A nanobody against a DUF2218 domain-containing protein

The surface that this nanobody covers is made of several strands, their neighboring loops and a helical stretch, and it mixes hydrophobic side chains with charged ones. It belongs to a DUF2218 domain-containing protein from Microbacteriaceae, and the sequence shown may be just one domain.

Target: MLALTATVRPTDSSLPLVLLRERLHRFEHVPVAPNRTMVLIQGVGRVLVRDEVTTLRLDAVARYEDMLDTIRAVITKEVAGSVLPESRDGLTLTWERPHTVPVELR

Starting nanobody: QVQLVESGGGLVRTGGSLRLSCAASGSILFDNPVKWYRQAPGLQREWIATIGFFGRTKYASSVEGRFTGSRENEETVYLYLNNLEPEDTAVYYCEVNDNYRGKNYWGQGTQVTVSS

Structure prediction before any mutation:
């Protein structure tokens, strides 16, 4: 299994982060802890959404690199869709390769 | 190469129970549902169950309430057949549709025979 981690931070207000949480819940999902939700992108992989109040951390796992690339594209689209067209409120999205994978994704 | 193998079939009397297994290689069950089908002699293959995620499973009306599917792990899915009737006699198949790779995988089937 291959993994990537995203960190999503608001630039101004937290409204886009709230909208992102709601958009991610449009995928098949289940809560796994009070601040952790498992999201399934069927046929592609899984994403653990960790709500850290002022940030969201997204741990993506997939079988292959091209599937992980697809998850990255999906998340990028959902982040962009969480920002209102004429608002100054936005989100920053950064990716990294994690050293370890959360137990919920193993 | 991904392979699917069904097992657990056999001969049982009416009212009996069996547990079928679908074993998959290549971690394909991590992100794909497993579909169960059956084919009785002279009939077309019939969908009977889809084993999804997070405890979500769907059944054909002909088997709902009697059959139960579950995931054991990333490589194995079970289908529990309860209160079996002679009309349940068939070869049972599991299928995985990997639309991302454009491939469809089937097992070779396992025979279930229900006697009166």
């Amino acid at each position: 299994m291959l993994a990537l981690t995203a960190t999503v931070r608001p630039t101004d207000s937290s409204l886009p982060l709230v909208l992102l949480r709601e958009r991610l819940h449009r995928f098949e999902h289940v809560p796994v802890a009070p601040n952790r939700t498992m999201v399934l992108i069927q046929g592609v992989g899984r994403v653990l959404v960790r709500d850290e109040v002022t940030t969201l951390r997204l741990d993506a796992v997939a079988r292959y690199e091209d599937m992980l690339d697809t998850i990255r594209a999906v998340i990028t689209k959902e982040v962009a869709g969480s920002v209102l067209p004429e608002s100054r409120d936005g989100l920053t999205l950064t990716w990294e390769r994690p050293h370890t994978v959360p137990v919920e994704l193993r | 190469q991904v392979q699917l193998v069904e097992s657990g079939g056999g001969l049982v009397r009416t009212g009996g129970s069996l547990r079928l297994s679908c074993a998959a290689s290549g971690s394909i069950l991590f992100d794909n549902p497993v579909k169960w089908y059956r084919q009785a002699p002279g009939l077309q293959r019939e969908w009977i169950a889809t084993i999804g995620f997070f405890g979500r499973t769907k059944y054909a009306s002909s088997v709902e309430g009697r059959f139960t599917g579950s995931r054991e792990n990333e490589e194995t899915v079970y289908l529990y057949l309860n209160n079996l009737e002679p009309e349940d006699t068939a070869v049972y198949y599991c299928e995985v549709n990997d639309n991302y790779r454009g491939k469809n995988y089937w097992g070779q089937g396992t025979q279930v025979t229900v006697s009166s």

All structures and outcomes here come from computation and interface scoring, and none from experiment. Residues are numbered sequentially along each chain, without an antibody numbering scheme. Each trial makes one or more swaps in the incumbent, the best nanobody so far, and is compared with it.

1. What happens when Phe54Ser and Asp98Trp are made together? Phe54, in the binder's CDR2 loop, lies against the target's Glu28, His29, Val30, Met38 and Leu40, while Asp98 in CDR3 forms a salt bridge with the target's Arg63. The pair is far inferior by the score and is dropped. No reliable pose emerges. Losing either the broad aromatic contact or the charge pair could be responsible, and this trial cannot separate them.

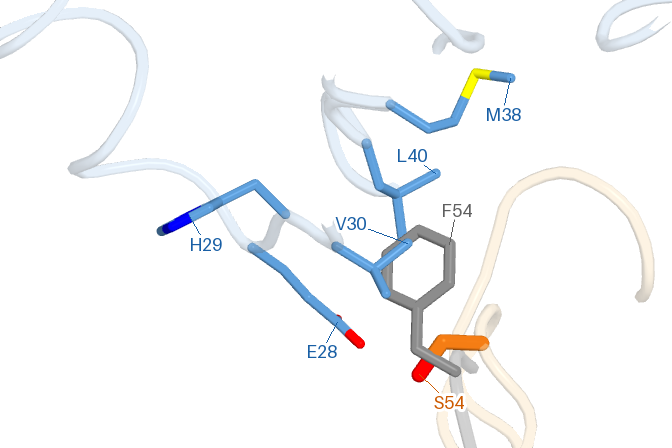
Phe54Ser near the target's Glu28, His29, Val30, Met38 and Leu40, with the old side chain gray, the new one orange and target residues blue. Only one of the repeated predictions is pictured each time, with dashes for its possible hydrogen bonds; only those that persist from model to model count as bonds in the text.

2. How does Asp98Gly fare, given that Asp98 pairs with the target's Arg63? By the score it is inferior, and the starting design remains the incumbent. The variant's position on the target is uncertain. Glycine removes the charge and allows the backbone more freedom, either of which might unsettle CDR3.

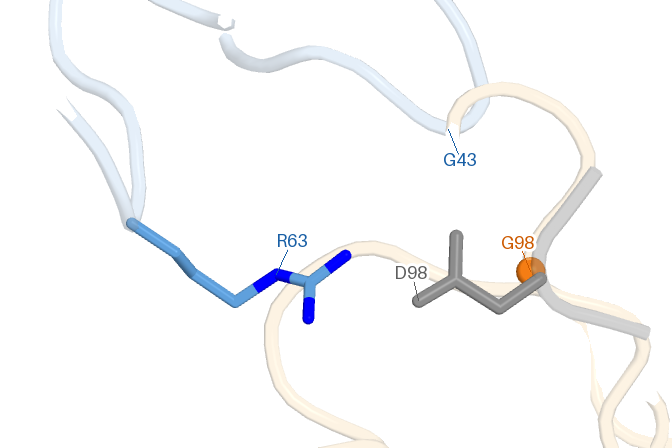
Asp98Gly beside the target's Gly43 and Arg63, with the designs overlaid.

3. What does Phe30Ile do in CDR1? Phe30 touches the target's Met1, Gly45, Arg46 and Val61, and makes a backbone hydrogen bond with Arg46. The swap proves inferior by the score and is discarded. With no dependable pose, one can only infer that hydrophobicity is not enough here: branched isoleucine lacks the reach and flat face of the ring.

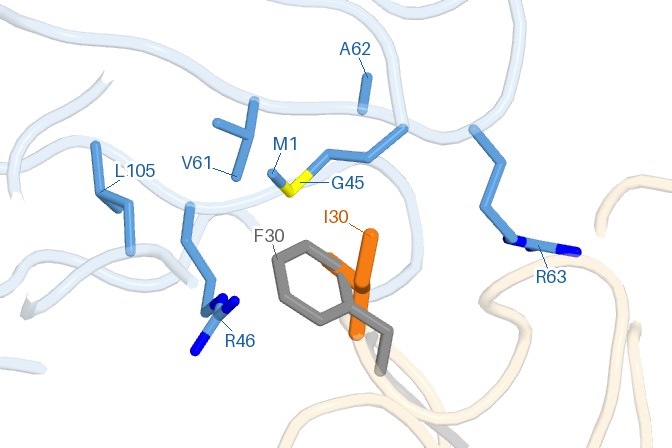
Phe30Ile among the target's Met1, Gly45, Arg46, Val61 and Arg63.

4. Ser27 in CDR1 rests against the target's Arg63, so what follows from Ser27Asp? This design is superior by the score and becomes the incumbent. Asp27 keeps the contact and adds both a salt bridge and a backbone hydrogen bond with Arg63. The pose shifts, taking the binder's Phe30 toward Arg63 and away from the target's Arg46 and Val61. Placing a carboxylate beside an already neighboring positive charge is the likely benefit.

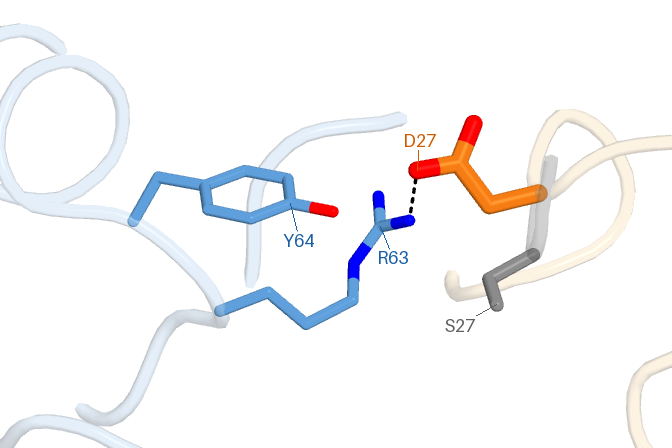
Ser27Asp next to the target's Arg63 and Tyr64, with the designs overlaid.

5. What is the effect of Arg101Tyr in CDR3? Arg101 reaches the target's Tyr64 and Asp66 in the starting design, but has no consistent partner in the incumbent. The score rates the swap superior, and it is kept alongside Asp27. Tyr101 settles against the target's Tyr64, Asp66 and Met67 and hydrogen-bonds to Asp66. The pose moves again, costing the binder's Asp27 its salt bridge but returning Phe30 to the target's Arg46. A ring with a polar tip probably suits this mixed surface better than a flexible, unpaired arginine.

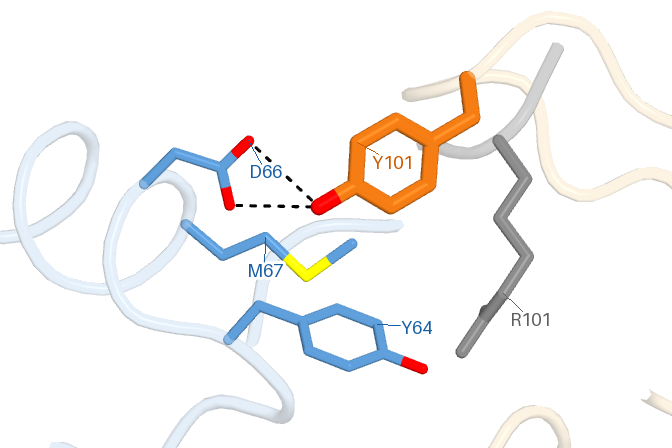
Arg101Tyr by the target's Tyr64, Asp66 and Met67, with the designs overlaid.

6. How does the design respond to Phe30Glu? Phe30 now contacts the target's Met1, Arg46 and Val61, with a backbone hydrogen bond to Arg46. The result is far inferior by the score and is set aside. In a shifted pose, Glu30 and the binder's Asp27 both form salt bridges with the target's Arg63. However, the ring's contacts are gone, as are the salt bridges from the binder's Arg56 and Asp98. The new charge pairs apparently cannot make up for these losses.

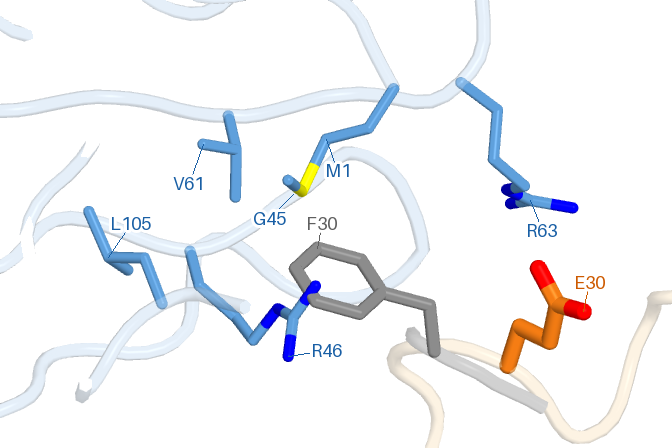
Phe30Glu with the target's Met1, Arg46, Val61 and Arg63.

7. What about Phe30Ala, at the same site against the target's Met1, Arg46 and Val61? It is far inferior by the score, so Phe30 stays. The variant cannot be placed with confidence. Taken with isoleucine and glutamate, alanine suggests that this position depends on the size and shape of the aromatic ring.

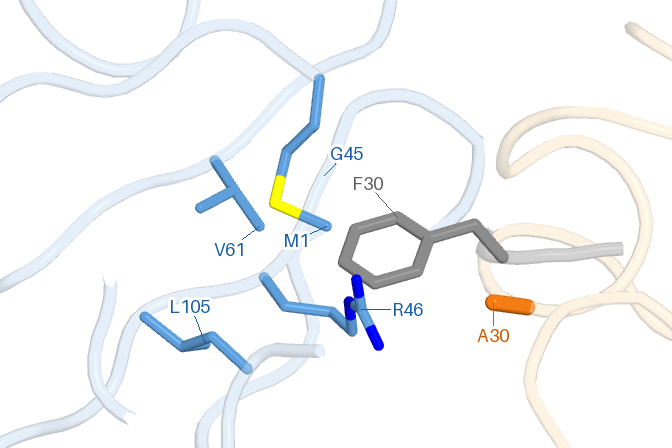
Phe30Ala near the target's Met1, Gly45, Arg46 and Val61.

8. What comes of combining Ile28Arg with Arg56Tyr? The binder's Ile28, in CDR1, only grazes the target's Arg63, while Arg56 in CDR2 lies against the target's Glu28 and forms a salt bridge with it. Together the swaps are far inferior by the score, and neither is retained. The pose is unresolved. Arg28 might repel Arg63, and Tyr56 cannot supply the lost positive charge, but neither effect is isolated.

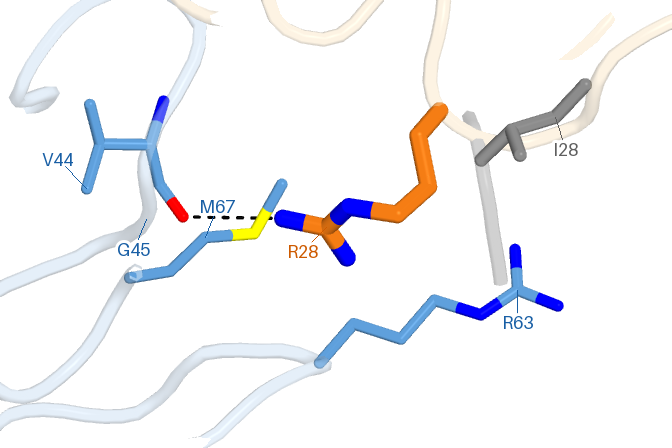
Ile28Arg near the target's Val44, Gly45, Arg63 and Met67.

9. How does Phe54Met compare with the incumbent, whose Phe54 spans the target's Glu28, His29, Val30, Met38 and Leu40? The score finds it far inferior, and the incumbent stands. No trustworthy pose is obtained. Methionine is hydrophobic and fairly large, so the patch probably favors a rigid, flat side chain that can cover several residues at once.

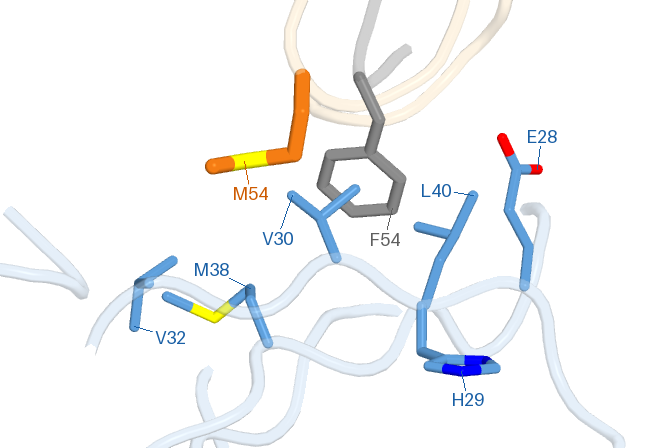
Phe54Met over the target's Glu28, His29, Val30, Met38 and Leu40.

10. What results from Phe30Ala together with Tyr100Pro? Phe30 meets the target's Met1, Arg46 and Val61. Tyr100 in CDR3 lies on the target's Val44, Asp66 and Met67, hydrogen-bonding to Thr70 and the backbone of Asp66. This combination is far inferior by the score and is not kept. Its placement is unclear. Proline removes a ring and hydroxyl and constrains the backbone, but Phe30Ala is already very costly alone, so proline's share is unknown.

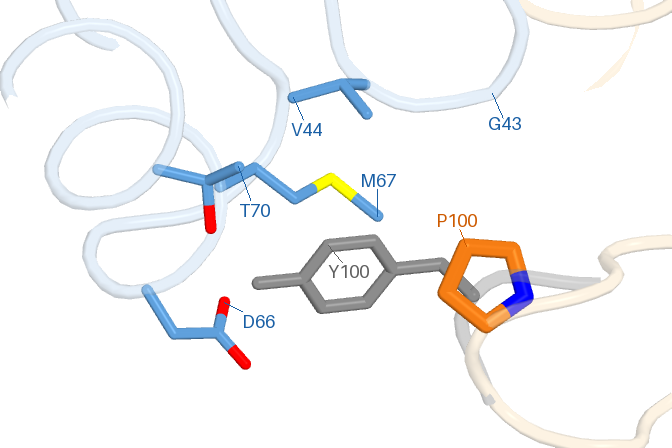
Tyr100Pro by the target's Val44, Asp66, Met67 and Thr70, with the designs overlaid.

11. Where do Phe53Tyr and Asp98Lys lead? Phe53 in CDR2 touches the target's Leu40, and Asp98 holds its salt bridge with the target's Arg63. The pair is superior by the score, and both swaps join Asp27 and Tyr101 in the new incumbent. Tyr53 keeps Leu40, reaches the target's Arg46 and makes a backbone hydrogen bond with Glu28, while Lys98 lies against the target's Gly43. In the shifted pose, the binder's Asp31 pairs with Arg46 and Phe30 moves onto Arg63. The gain may come from this wider rearrangement, and neither swap can take the credit alone.

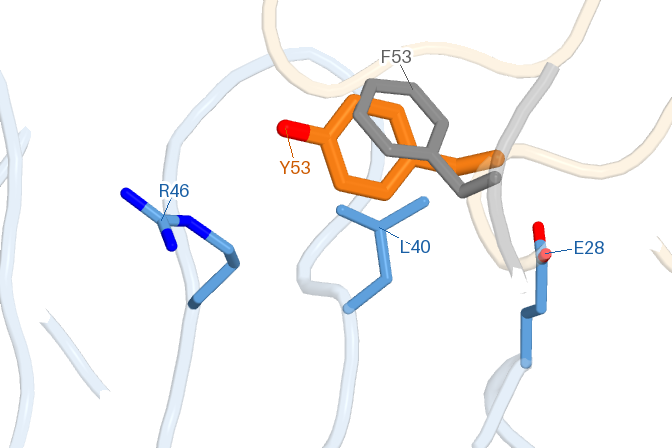
Phe53Tyr with the target's Glu28, Leu40 and Arg46.

12. What if Lys98Asp reverses the swap at position 98, where lysine touches the target's Gly43, while Tyr53 stays? By the score the reversal is far inferior, so Lys98 remains. The variant finds no well-defined pose. Lysine therefore matters when Tyr53 is present, although its modest contact does not explain why. The preferred side chain here seems to depend on the rest of the interface.

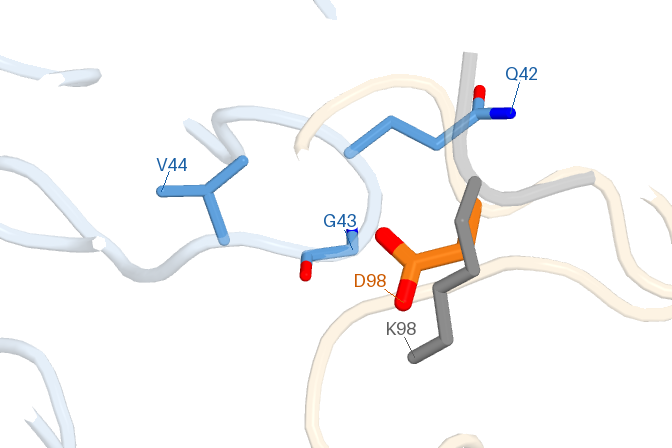
Lys98Asp near the target's Gln42, Gly43 and Val44, with the designs overlaid.

13. Asn32 in CDR1 hydrogen-bonds to the backbone of the target's Gly43, so how does Asn32Leu perform? It comes out far inferior by the score and is rejected. The binding arrangement is left in doubt. Leucine is similar in size but has no side-chain hydrogen-bonding group, which may deprive this pose of an anchor on the target's loop.

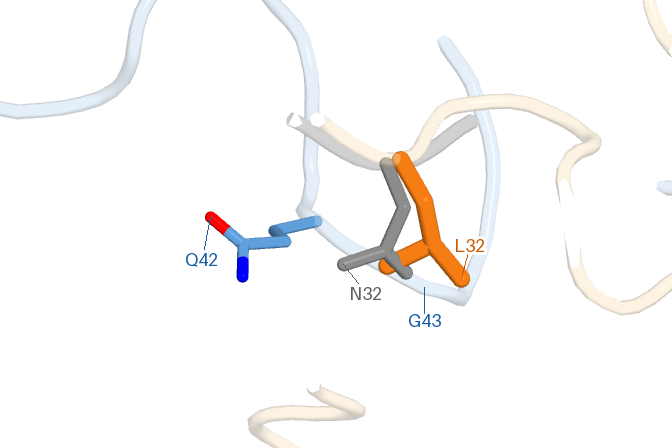
Asn32Leu beside the target's Gln42 and Gly43.

14. What does Tyr53Val change? Tyr53 touches the target's Leu40 and Arg46 and makes a backbone hydrogen bond with Glu28. The variant is far inferior by the score, leaving Tyr53 in place. Val53 retains Leu40 and the hydrogen bond but no longer reaches Arg46. The binder's Phe30 moves from the target's Arg63 to Arg46, and the binder's Asn99 loses its hydrogen bond with the target's Gln42. The larger side chain probably both fills this site and helps position the other loops.

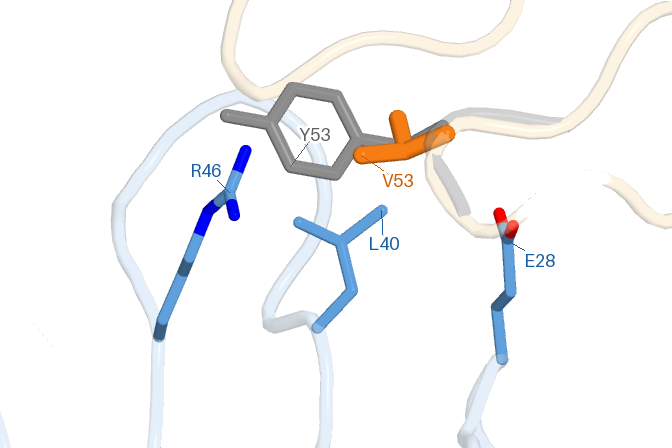
Tyr53Val with the target's Glu28, Leu40 and Arg46.

15. How does Tyr100Leu fare, with Tyr100 now nestled against the target's Ile41, Val44, Thr70 and Val74? The score marks it far inferior, and the incumbent is unchanged. Leu100 merely brushes the target's Ile41 and Gln42. The binder's neighboring Tyr101 also loses its contact with Val44 and its hydrogen bond to Thr70. Leucine seems too short to fill this largely hydrophobic site, and the two tyrosines may support each other.

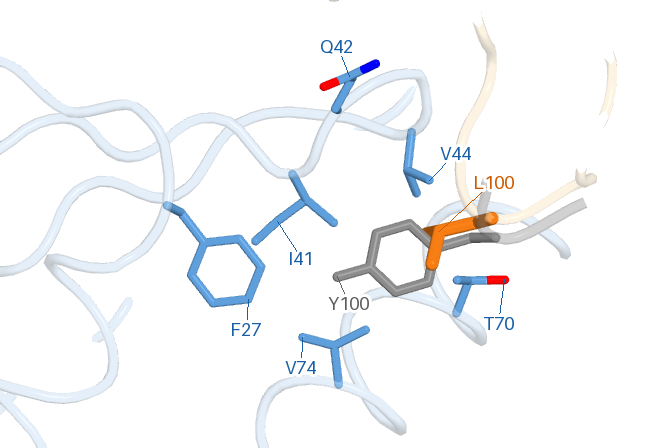
Tyr100Leu among the target's Ile41, Gln42, Val44, Thr70 and Val74.

16. What happens when Asn32Leu accompanies Tyr53Val? Asn32 bonds to the backbone of the target's Gly43, and Tyr53 contacts the target's Glu28, Leu40 and Arg46. Like each single swap, the double is far inferior by the score and is discarded. No convincing pose appears, and there is no sign that either change compensates for the other.

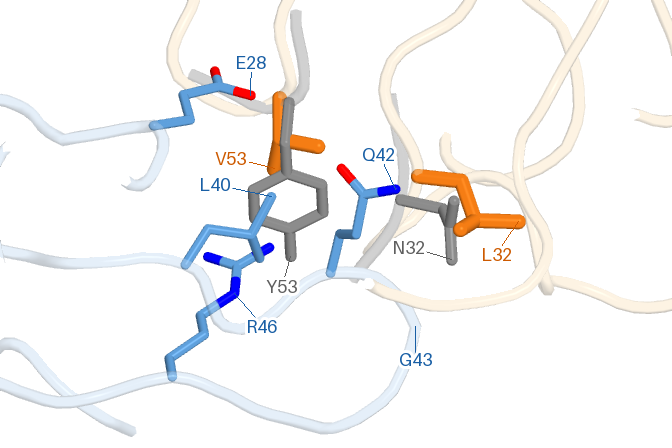
Tyr53Val and Asn32Leu with the target's Glu28, Leu40, Gln42, Gly43 and Arg46.

17. What do Phe54Asp and Gly55Arg do to CDR2? Phe54 covers the target's Glu28, His29, Val30, Met38, Val39 and Leu40, with a backbone hydrogen bond to Glu28, while Gly55 has no lasting contact. This design is far inferior by the score and goes no further. Its pose is uncertain. Aspartate puts a charge on a largely hydrophobic patch near an acidic residue, and replacing glycine may strain the loop. Either could contribute.

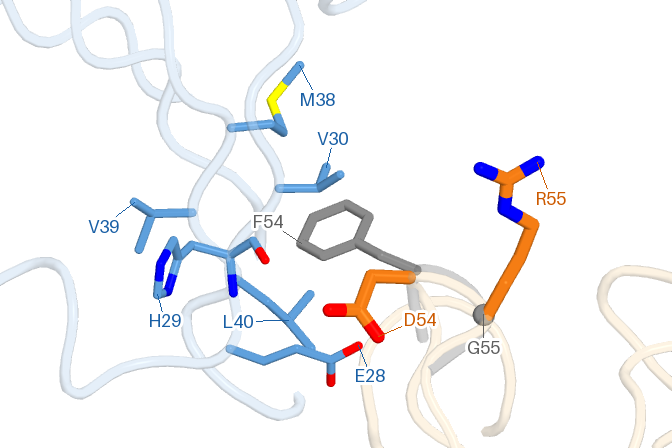
Phe54Asp and Gly55Arg near the target's Glu28, His29, Val30, Met38, Val39 and Leu40, with the designs overlaid.

18. How do Asn32Leu and Lys98Asp behave together, given that both old residues contact the target's Gly43? The pair is inferior by the score, though less severely than either swap alone, and the incumbent holds. Leu32 rests on Gly43, and Asp98 regains its salt bridge with the target's Arg63. The binder's Phe30 returns to the target's Met1 and Arg46, while Asp31 loses its salt bridge and Tyr53 its backbone hydrogen bond. A partial return to the earlier pose may soften the loss, a reminder that swaps need not add up.

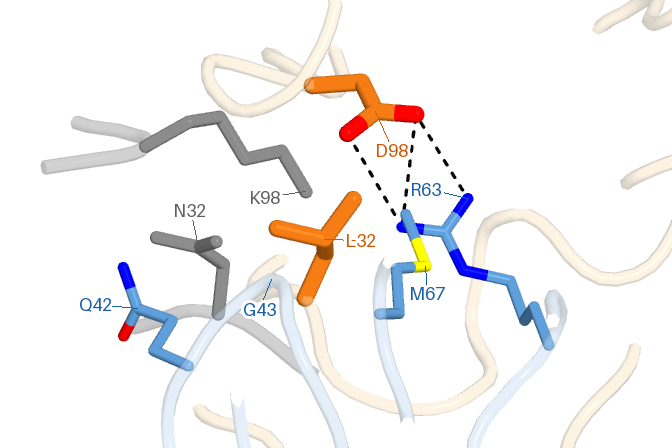
Asn32Leu and Lys98Asp with the target's Gln42, Gly43, Arg63 and Met67.

The best design overall is the one from trial 11, which carries Ser27Asp, Phe53Tyr, Asp98Lys and Arg101Tyr. It is far superior to the start by the score, although its predicted interface is only moderately confident.

Final nanobody: QVQLVESGGGLVRTGGSLRLSCAASGDILFDNPVKWYRQAPGLQREWIATIGYFGRTKYASSVEGRFTGSRENEETVYLYLNNLEPEDTAVYYCEVNKNYYGKNYWGQGTQVTVSS

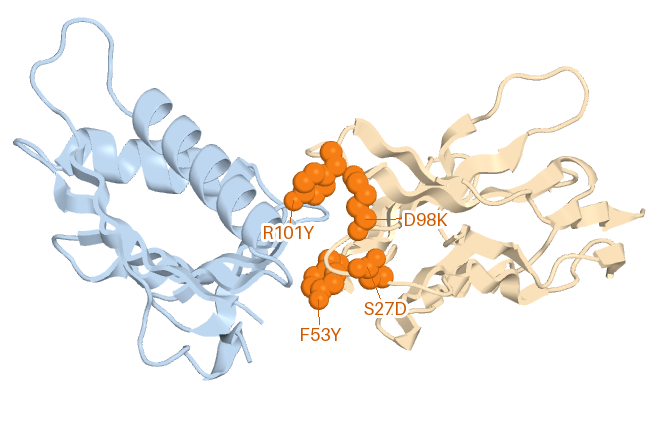
The whole final complex, with the target pale blue, the binder pale orange and the side chains that differ from the start as orange spheres.

For this target, the predictions favor aromatic side chains in all three binder loops. In CDR2, Phe54 covers the target's Glu28 to Val30 and Met38 to Leu40, while Tyr53 spans Leu40 and Arg46. In CDR3, Tyr100 fills the site formed by the target's Ile41, Val44, Thr70 and Val74, and Tyr101 lies on Val44 and hydrogen-bonds to Thr70. In CDR1, phenylalanine outperforms every replacement tried at position 30, and it ends up against the target's Arg63.

Around these rings, the models favor well-placed polar groups. The binder's Asp27 pairs with the target's Arg63, and Asp31 pairs with Arg46, although position 31 is never varied. The binder's Asp31, Asn32, Asn97 and Asn99 hydrogen-bond to the target's loop at Gln42 and Gly43. At binder position 98, lysine is preferred to aspartate when Tyr53 is present.

The predictions argue against replacing the rings at binder positions 30, 53, 54 and 100 with the nonaromatic side chains tried, even hydrophobic ones. They also disfavor giving up the amide of Asn32, or gaining a salt bridge at the cost of Phe30's ring.